Biochemist: This site asks a binder to cover hydrophobic side chains on exposed strands while accommodating the lysines, arginine and aspartate around them. The target is a thioesterase domain-containing protein from Lachnospiraceae: MDFEKLKSFRNINNNFAKLLGIELTELSKGYAKAQMTIKKEFLNPIGSLHGGCLYTIADIAGGAAACSYGIHVTTIDGGFHYLRAGINTERLYATATEIKKGKRISVYNISVTDQDNMELAVGIFSFMSLGKPIEI

The starting design is a 73-residue minibinder: SQKPAVLALAAEWKAGPEPRVQVELLKALGFALDDGELKDPEVRAIAERQAREDPSPQMRENVRMIIKDADAQ

A model of the two together, with the target as the first chain:
């Protein structure tokens, strides 16, 4: 798999990620990293970072890591835990690392950190391989 | 071995399939595939039943993919 080509393909073609300013910065077999810069529009009414931003960057990183084997995947489920409020958060980073890879079922750990490497959320997401090669 | 998990989840699924149980059984069957355990008649029968009878059309399709992979082994 040409990971630079796959990374570029996903960054270009994920319109929801582009709307939020989320981009993949690293992609390799079973591993992905994404980042985003926080805008004022992403804050909840009390001024902390909206939890939906944390979930979305995690899902994007997890999906990228799961499809790094060259086969399309779909999310089966995900558990997500908010550990710390995003106060004065300027950037988010999501790192997806492989827990287990089977032929059809794979499981990834996702860590979401801020610019100070403070862990704001963690999750475990499971994916189903669809059997269709990614053609890029 | 995934067989103990498959048997326990199948019992729960038979008593009342719901989204959490449906997903957990799918995952157990997927890992059972990796261990070659769909050759076991009890595991295979559970997979075939979920593929036929799960309330979710998507779940039925996902389990059919697992069965197809097992047949290719």
């Amino acid at each position: 798999m040409d990971f630079e080509k796959l990374k570029s393909f996903r960054n270009i073609n994920n319109n929801f990620a582009k709307l939020l300013g989320i981009e993949l910065t690293e992609l390799s077999k079973g591993y992905a990293k994404a980042q985003m810069t926080i805008k004022k529009e992403f804050l909840n009414p009390i001024g902390s970072l909206h939890g939906g931003c944390l979930y979305t960057i995690a899902d994007i990183a997890g999906g990228a890591a799961a499809c790094s084997y060259g086969i399309h995947v779909t999310t089966i489920d995900g558990g997500f835990h908010y550990l710390r409020a995003g106060i004065n958060t300027e950037r988010l980073y999501a790192t997806a690392t492989e827990i287990k890879k089977g032929k059809r079922i794979s499981v990834y750990n996702i860590s979401v950190t801020d610019q100070d490497n403070m862990e704001l959320a963690v999750g475990i997401f499971s994916f189903m391989s669809l059997g269709k090669p990614i053609e890029i | 071995s995934q067989k103990p998990a498959v048997l326990a989840l199948a019992a729960e699924w038979k008593a009342g399939p719901e989204p959490r149980v449906q997903v957990e059984l799918l995952k157990a069957l997927g890992f059972a595939l990796d261990d070659g355990e769909l050759k076991d008649p009890e595991v295979r029968a559970i997979a075939e039943r979920q593929a036929r009878e799960d309330p979710s059309p998507q779940m039925r399709e996902n389990v059919r993919m697992i069965i197809k992979d097992a047949d290719a082994q």

How do the two meet?

Structural biologist: All the structures and binding changes here are computed, not observed. On the binder's helix 2, Val23 and Leu26 cover the target's Ile76, Lys27 forms a salt bridge with Asp77, Phe31 rests on Lys100, Ile105 and Val107, and Asp34 hydrogen-bonds to the Lys103 backbone. On helix 4, Asn62 and Met65 meet the target's Met128, while Met65, Ile66 and Asp69 surround its Arg104.

Biochemist: With that as the current lead, would you expect the binder mutations V23P+L33V+D34L+N62Q to destabilise the complex?

Structural biologist: Yes, severely, by prediction. The design cannot be placed reliably, so its contacts are unknown. Proline may distort helix 2, and Leu34 has no side-chain group to hydrogen-bond with the target's Lys103 backbone.

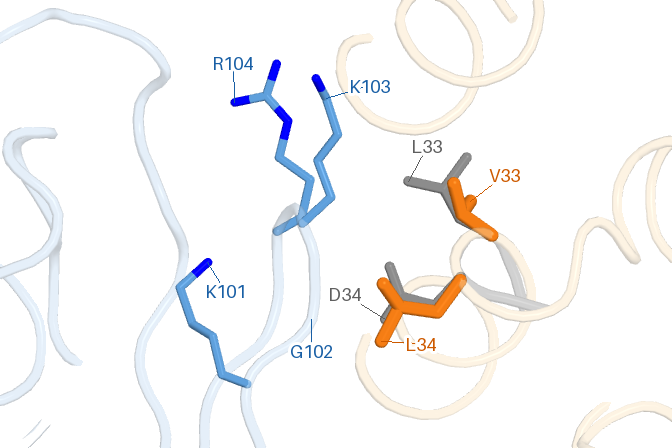
D34L and L33V laid onto the earlier pose near target Gly102, Lys103 and Arg104, with old side chains gray, new ones orange and target residues blue. Only one of the repeated predictions is pictured each time, with dashes for its possible hydrogen bonds; the text follows the consensus of the predictions, so the two can differ.

Biochemist: How does E24D+L33I+D34E+D69S stack up against the current lead?

Structural biologist: Far behind in predicted binding. Glu34 keeps the backbone hydrogen bond, Ile33 reaches the target's Lys103, and Asp24 still faces a like charge in its Asp77. Ser69 trades the salt bridge with the target's Arg104 for a hydrogen bond, a plausible cost.

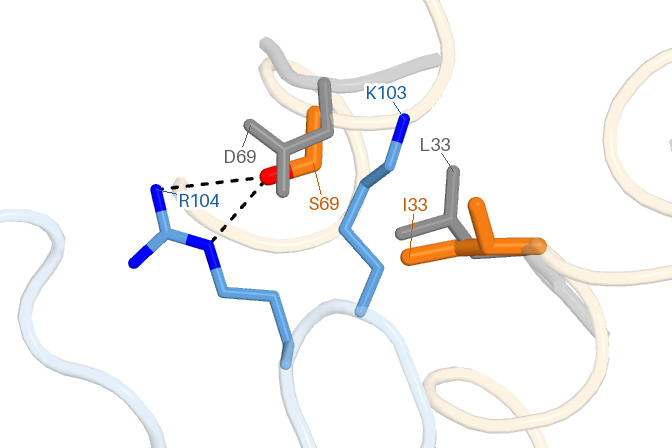
D69S and L33I beside target Lys103 and Arg104.

Biochemist: Does L26Y+K27V+F31K give better affinity?

Structural biologist: No, much poorer predicted affinity, with no dependable binding mode. Valine cannot pair with the target's Asp77, and Lys31 would put a positive charge where phenylalanine covered Ile105 and Val107, beside Lys100.

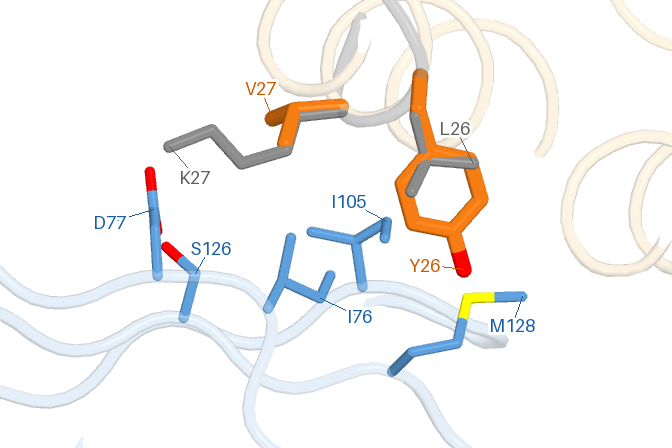
K27V and L26Y laid onto the earlier pose near target Ile76, Asp77 and Ile105.

Biochemist: What follows from V23Q+G30V+F31L?

Structural biologist: Decline, and the predicted drop is large. The docking is uncertain. The binder's Gly30 only grazes the target's Ile105, but valine might crowd that spot, while glutamine makes the cover over Ile76 more polar.

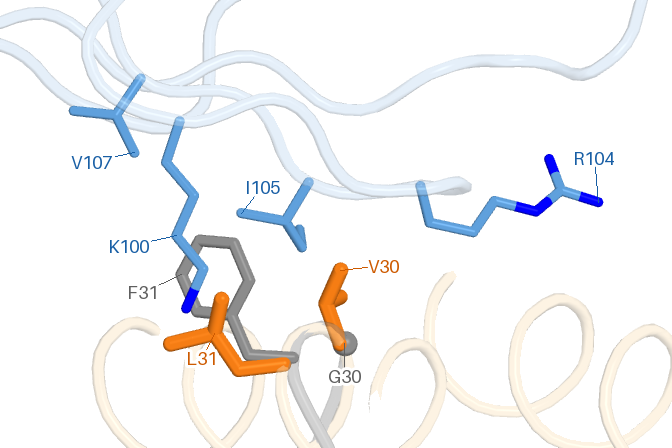
F31L and G30V laid onto the earlier pose near target Lys100, Ile105 and Val107.

Biochemist: What does K27V+F31Y+L33Q+D34R do to affinity?

Structural biologist: It lowers predicted affinity sharply and leaves no trustworthy pose. The salt bridge to the target's Asp77 becomes impossible, and Arg34 would face an already positive loop bearing Lys103 and Arg104. Tyrosine's share is unclear.

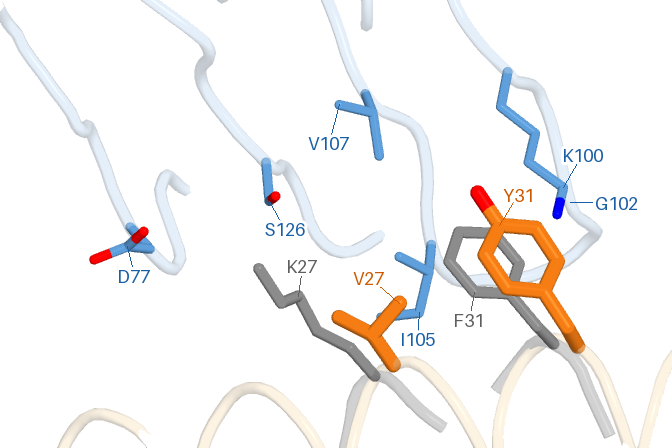
F31Y and K27V near target Asp77, Lys100, Ile105 and Val107.

Biochemist: Is Q2R+L26W+I66F+D69N neutral for binding?

Structural biologist: No, it is predicted to be highly detrimental, and the placement is unreliable. Large rings may not fit where the binder's Leu26 meets Ile76 and its Ile66 meets Arg104. Asn69 also lacks the charge that paired with that target arginine.

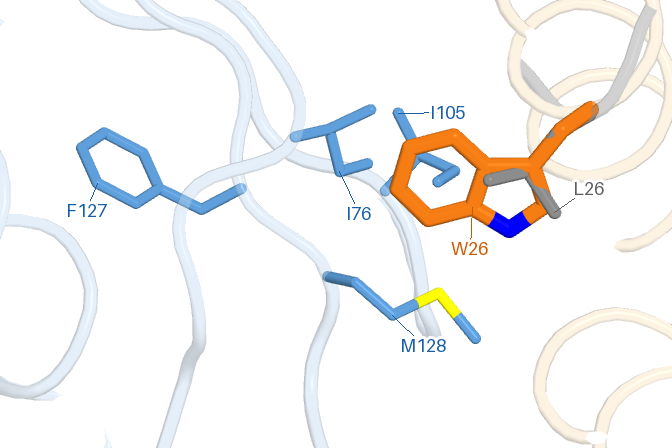
L26W laid onto the earlier pose near target Ile76, Ile105 and Met128.

Biochemist: Would you expect L26W+K27Y+M65D to destabilise the complex?

Structural biologist: Yes, probably a great deal, and no clear binding mode emerges. Helix 2 gains bulk near the target's Ile76 and Asp77, while aspartate seems a poor substitute for methionine against its hydrophobic Met128.

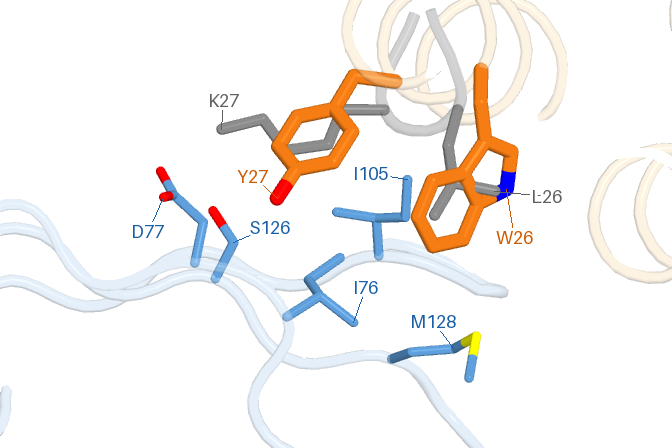
K27Y and L26W near target Ile76, Asp77 and Ser126.

Biochemist: How does F31M+N62F+Q73S compare?

Structural biologist: Roughly level in predicted binding, so the current lead stays. Where Asn62 touched only the target's Met128, Phe62 also reaches Thr74, Ile76 and Leu130. Met31 keeps Lys100 but loses Ile105 and Val107, so a gain and a loss may cancel. Position 73 makes no lasting contact.

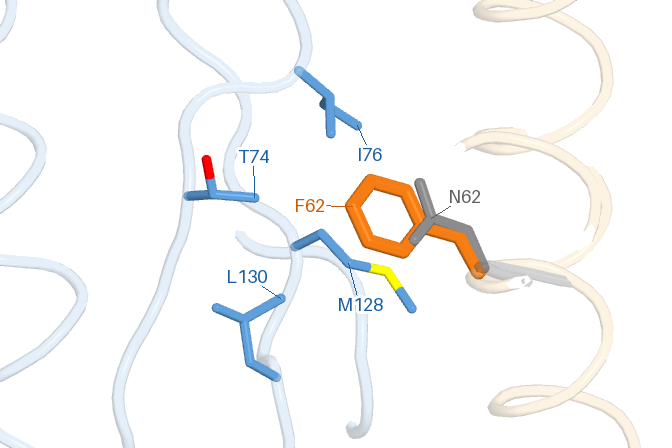
N62F against target Thr74, Ile76, Met128 and Leu130.

Biochemist: Does L26I+M65S+D69F give better affinity?

Structural biologist: No, far poorer by prediction, without a reliable pose. Serine is probably too short to span the target's Arg104 and Met128 as methionine does, and phenylalanine cannot form the salt bridge with Arg104.

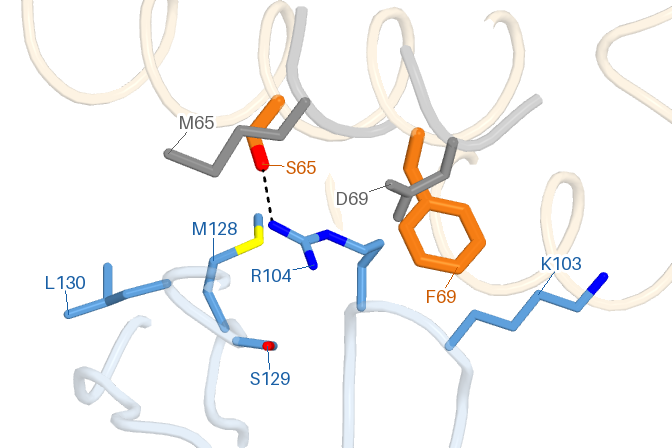
D69F and M65S near target Lys103, Arg104 and Met128.

Biochemist: A verdict on K27Q+G30D+D34N+D69K?

Structural biologist: Decline, predicted to be steep, with the binder's position unresolved. Both salt bridges become impossible. Lys69 would likely repel the target's Arg104, and Asp30 would bring a charge near its nonpolar Ile105.

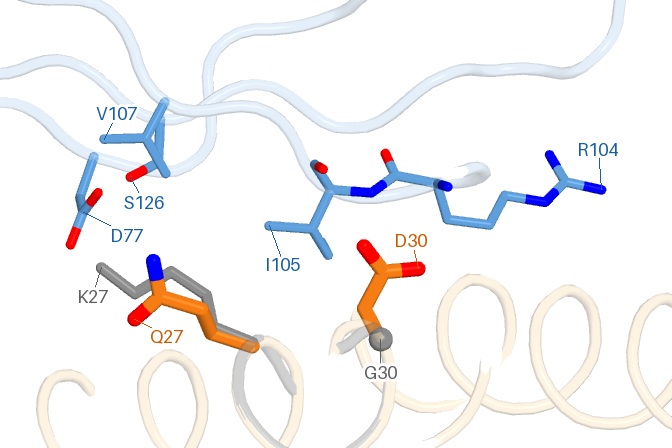
K27Q and G30D laid onto the earlier pose near target Asp77, Arg104 and Ile105.

Biochemist: What does F31L+L33I+N62D do to affinity?

Structural biologist: It greatly lowers the computed affinity. Leu31 retains the target's Lys100 and Ile105 but misses Val107, and Ile33 stays peripheral. Asp62 still touches Met128, now setting a charge against a hydrophobic side chain. Both the reduced cover and that charge could contribute.

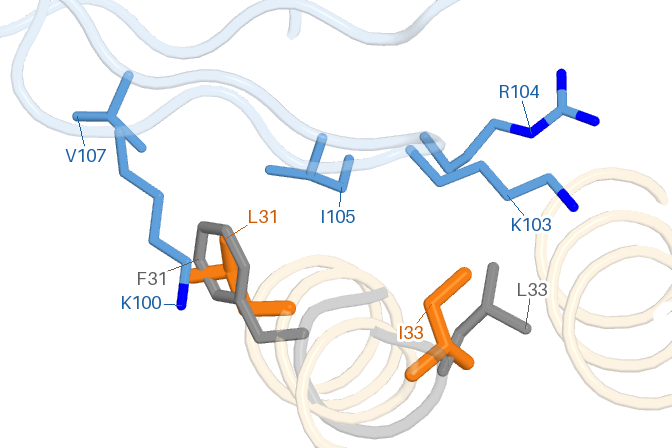
F31L and L33I near target Lys100, Lys103, Ile105 and Val107.

Biochemist: Is F31H+M65E+I67L neutral?

Structural biologist: No, it is predicted to be detrimental. His31 gains a hydrogen bond to the target's Lys100 but loses Val107. Glu65 gains a salt bridge with Arg104 but loses Met128, and position 67 stays off the interface. The new polar bonds apparently fail to repay the lost hydrophobic contact.

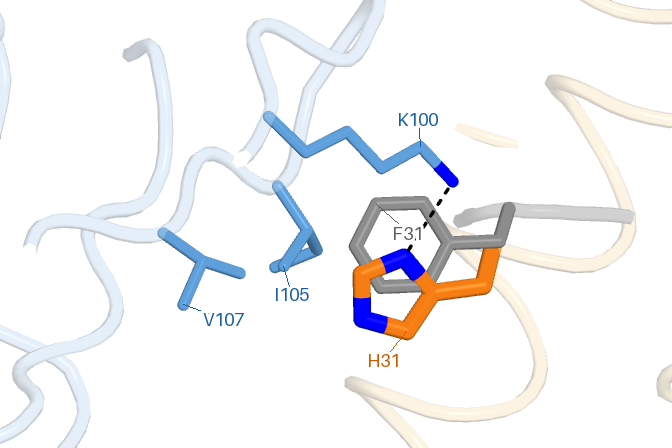
F31H beside target Lys100, Ile105 and Val107.

Biochemist: Would you expect E24I+L33Y+I66L to destabilise the complex?

Structural biologist: Yes, strongly, according to the prediction. Ile24 removes the like charge near the target's Asp77, Tyr33 reaches Lys103, and Leu66 still meets Arg104. The binder's Asp69 loses some close contact with those basic residues, but that hardly explains so large a drop.

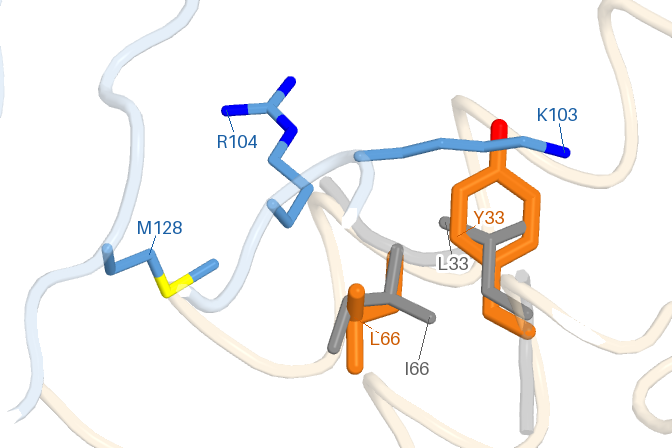
I66L and L33Y near target Lys103, Arg104 and Met128.

Biochemist: How does K27N+N62Y+M65I+D69E stack up?

Structural biologist: Behind the current lead in predicted binding. Tyr62 adds the target's Thr74 and Ile76, and Glu69 preserves the Arg104 salt bridge. However, Asn27 loses the bonds to Asp77 and Ser126, Ile65 loses Met128, and the binder's Ile66 leaves Arg104. Those losses may outweigh the ring's wider reach.

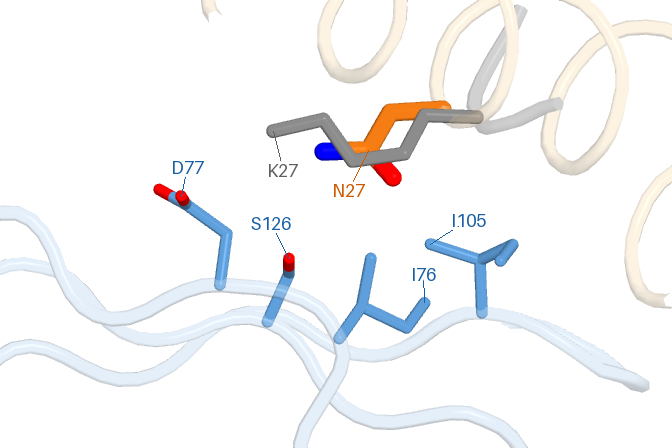
K27N near target Asp77, Ile105 and Ser126.

Biochemist: Does V23P+K27D+F31Y+D69P give better affinity?

Structural biologist: No, predicted affinity is much poorer, and no convincing pose appears. Each contacting helix receives a proline, which lacks the backbone NH used in helical hydrogen bonding, and Asp27 would confront the target's Asp77 with a like charge.

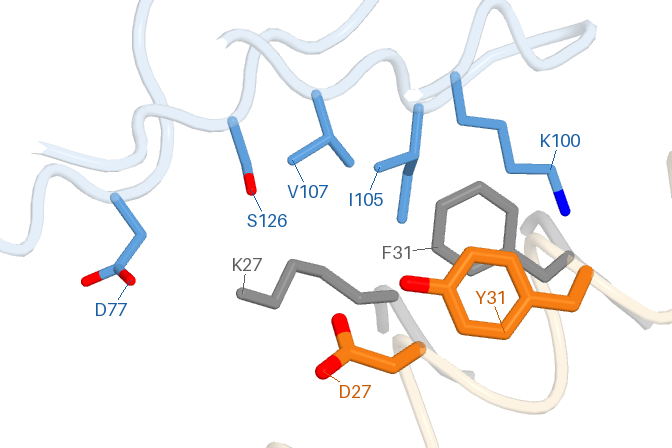
F31Y and K27D near target Asp77, Lys100, Ile105 and Val107.

Biochemist: A verdict on K27L+F31W+N62W?

Structural biologist: Improvement, a clear one in the prediction, making this the current lead. Trp31 keeps the target's Lys100, Ile105 and Val107, while Trp62 extends from Met128 to Thr74 and Ile76. Leu27 retains Ile105 but gives up Asp77 and Ser126, so that salt bridge is dispensable here. Broader hydrophobic cover is the likely gain, though no single mutation can take the credit.

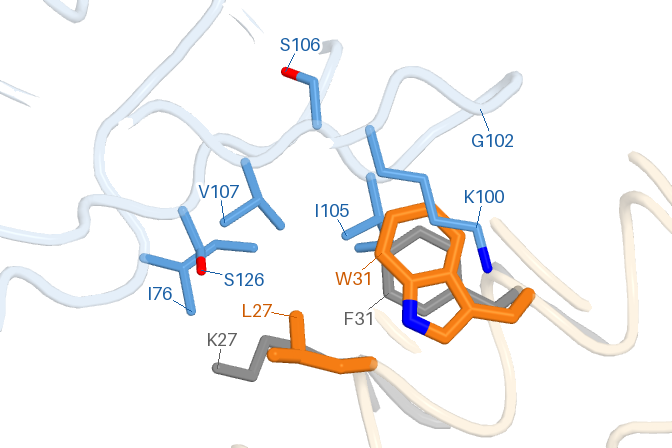
F31W and K27L near target Lys100, Ile105, Val107 and Ser126.

Biochemist: Building on that design, what does W13H+A15R+L27K+E53D do to affinity?

Structural biologist: It raises predicted affinity and becomes the current lead, keeping Trp31 and Trp62. Lys27 gives up leucine's contact with the target's Ile105 but restores the Asp77 salt bridge and Ser126 hydrogen bond, and the binder's Met65 regains its contact with Met128. Lysine is the likeliest contributor, since the other mutated positions have no steady target contact, though they could act indirectly.

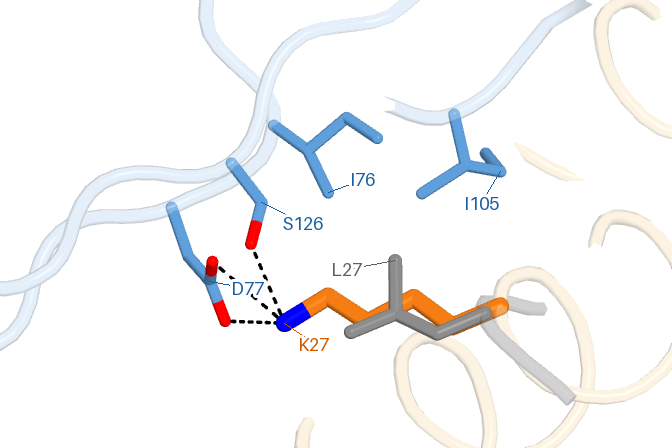
L27K beside target Asp77, Ile105 and Ser126.

Biochemist: Is K27W+W31E+I66E+D69V neutral against this new lead?

Structural biologist: No, it is predicted to be very detrimental, with no dependable placement. The existing salt bridges to the target's Asp77 and Arg104 cannot survive, and glutamate replaces the broad ring over Ile105 and Val107. Nearby positive charges apparently do not make up for that.

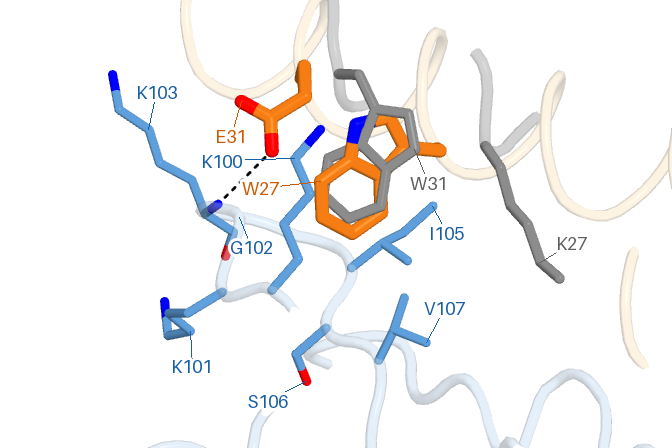
K27W and W31E near target Lys100, Ile105 and Val107.

Biochemist: Would you expect W62M+M65W+D69E to destabilise the complex?

Structural biologist: Yes, the predicted loss is large. Met62 keeps the target's Met128 but loses Thr74 and Ile76, while Trp65 exchanges Met128 for Leu130. Glu69 still pairs with Arg104, but the binder's Lys27 loses its hydrogen bond to Ser126. The ring's location seems to matter more than its mere presence.

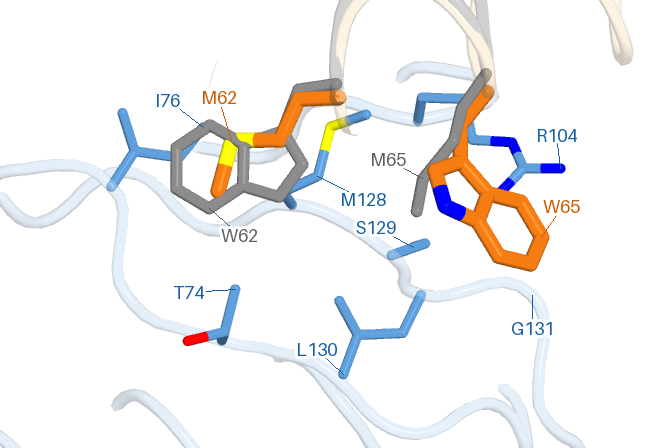
M65W and W62M near target Thr74, Ile76, Met128 and Leu130.

Biochemist: Which design is best overall?

Structural biologist: The one carrying W13H+A15R+F31W+E53D+N62W, with its original Lys27 restored. It is predicted to bind far better than the start, through a confidently modelled interface: SQKPAVLALAAEHKRGPEPRVQVELLKALGWALDDGELKDPEVRAIAERQARDDPSPQMREWVRMIIKDADAQ

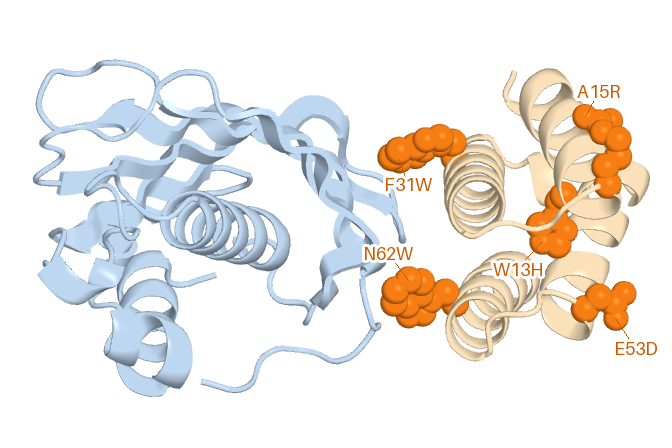
The final complex, with the target pale blue, the binder pale orange and side chains that differ from the start as orange spheres.

Biochemist: So what does this target want from a binder?

Structural biologist: The predictions favor broad hydrophobic cover bordered by matched charges. That means tryptophan at binder position 31 over the target's Lys100, Ile105 and Val107, and at 62 over Thr74, Ile76 and Met128. They favor keeping Val23 and Leu26 against Ile76, Met65 across Arg104 and Met128, and Ile66 beside Arg104. For polar contacts, they favor Lys27 for Asp77 and Ser126, Asp34 for the Lys103 backbone, and Asp69 for Arg104.

They disfavor prolines in the contacting helices, extra bulk at 26, smaller or charged side chains at 31, acids replacing hydrophobic cover, and positive charges facing the target's basic loop. Because the mutations always come in groups, each preference remains an inference.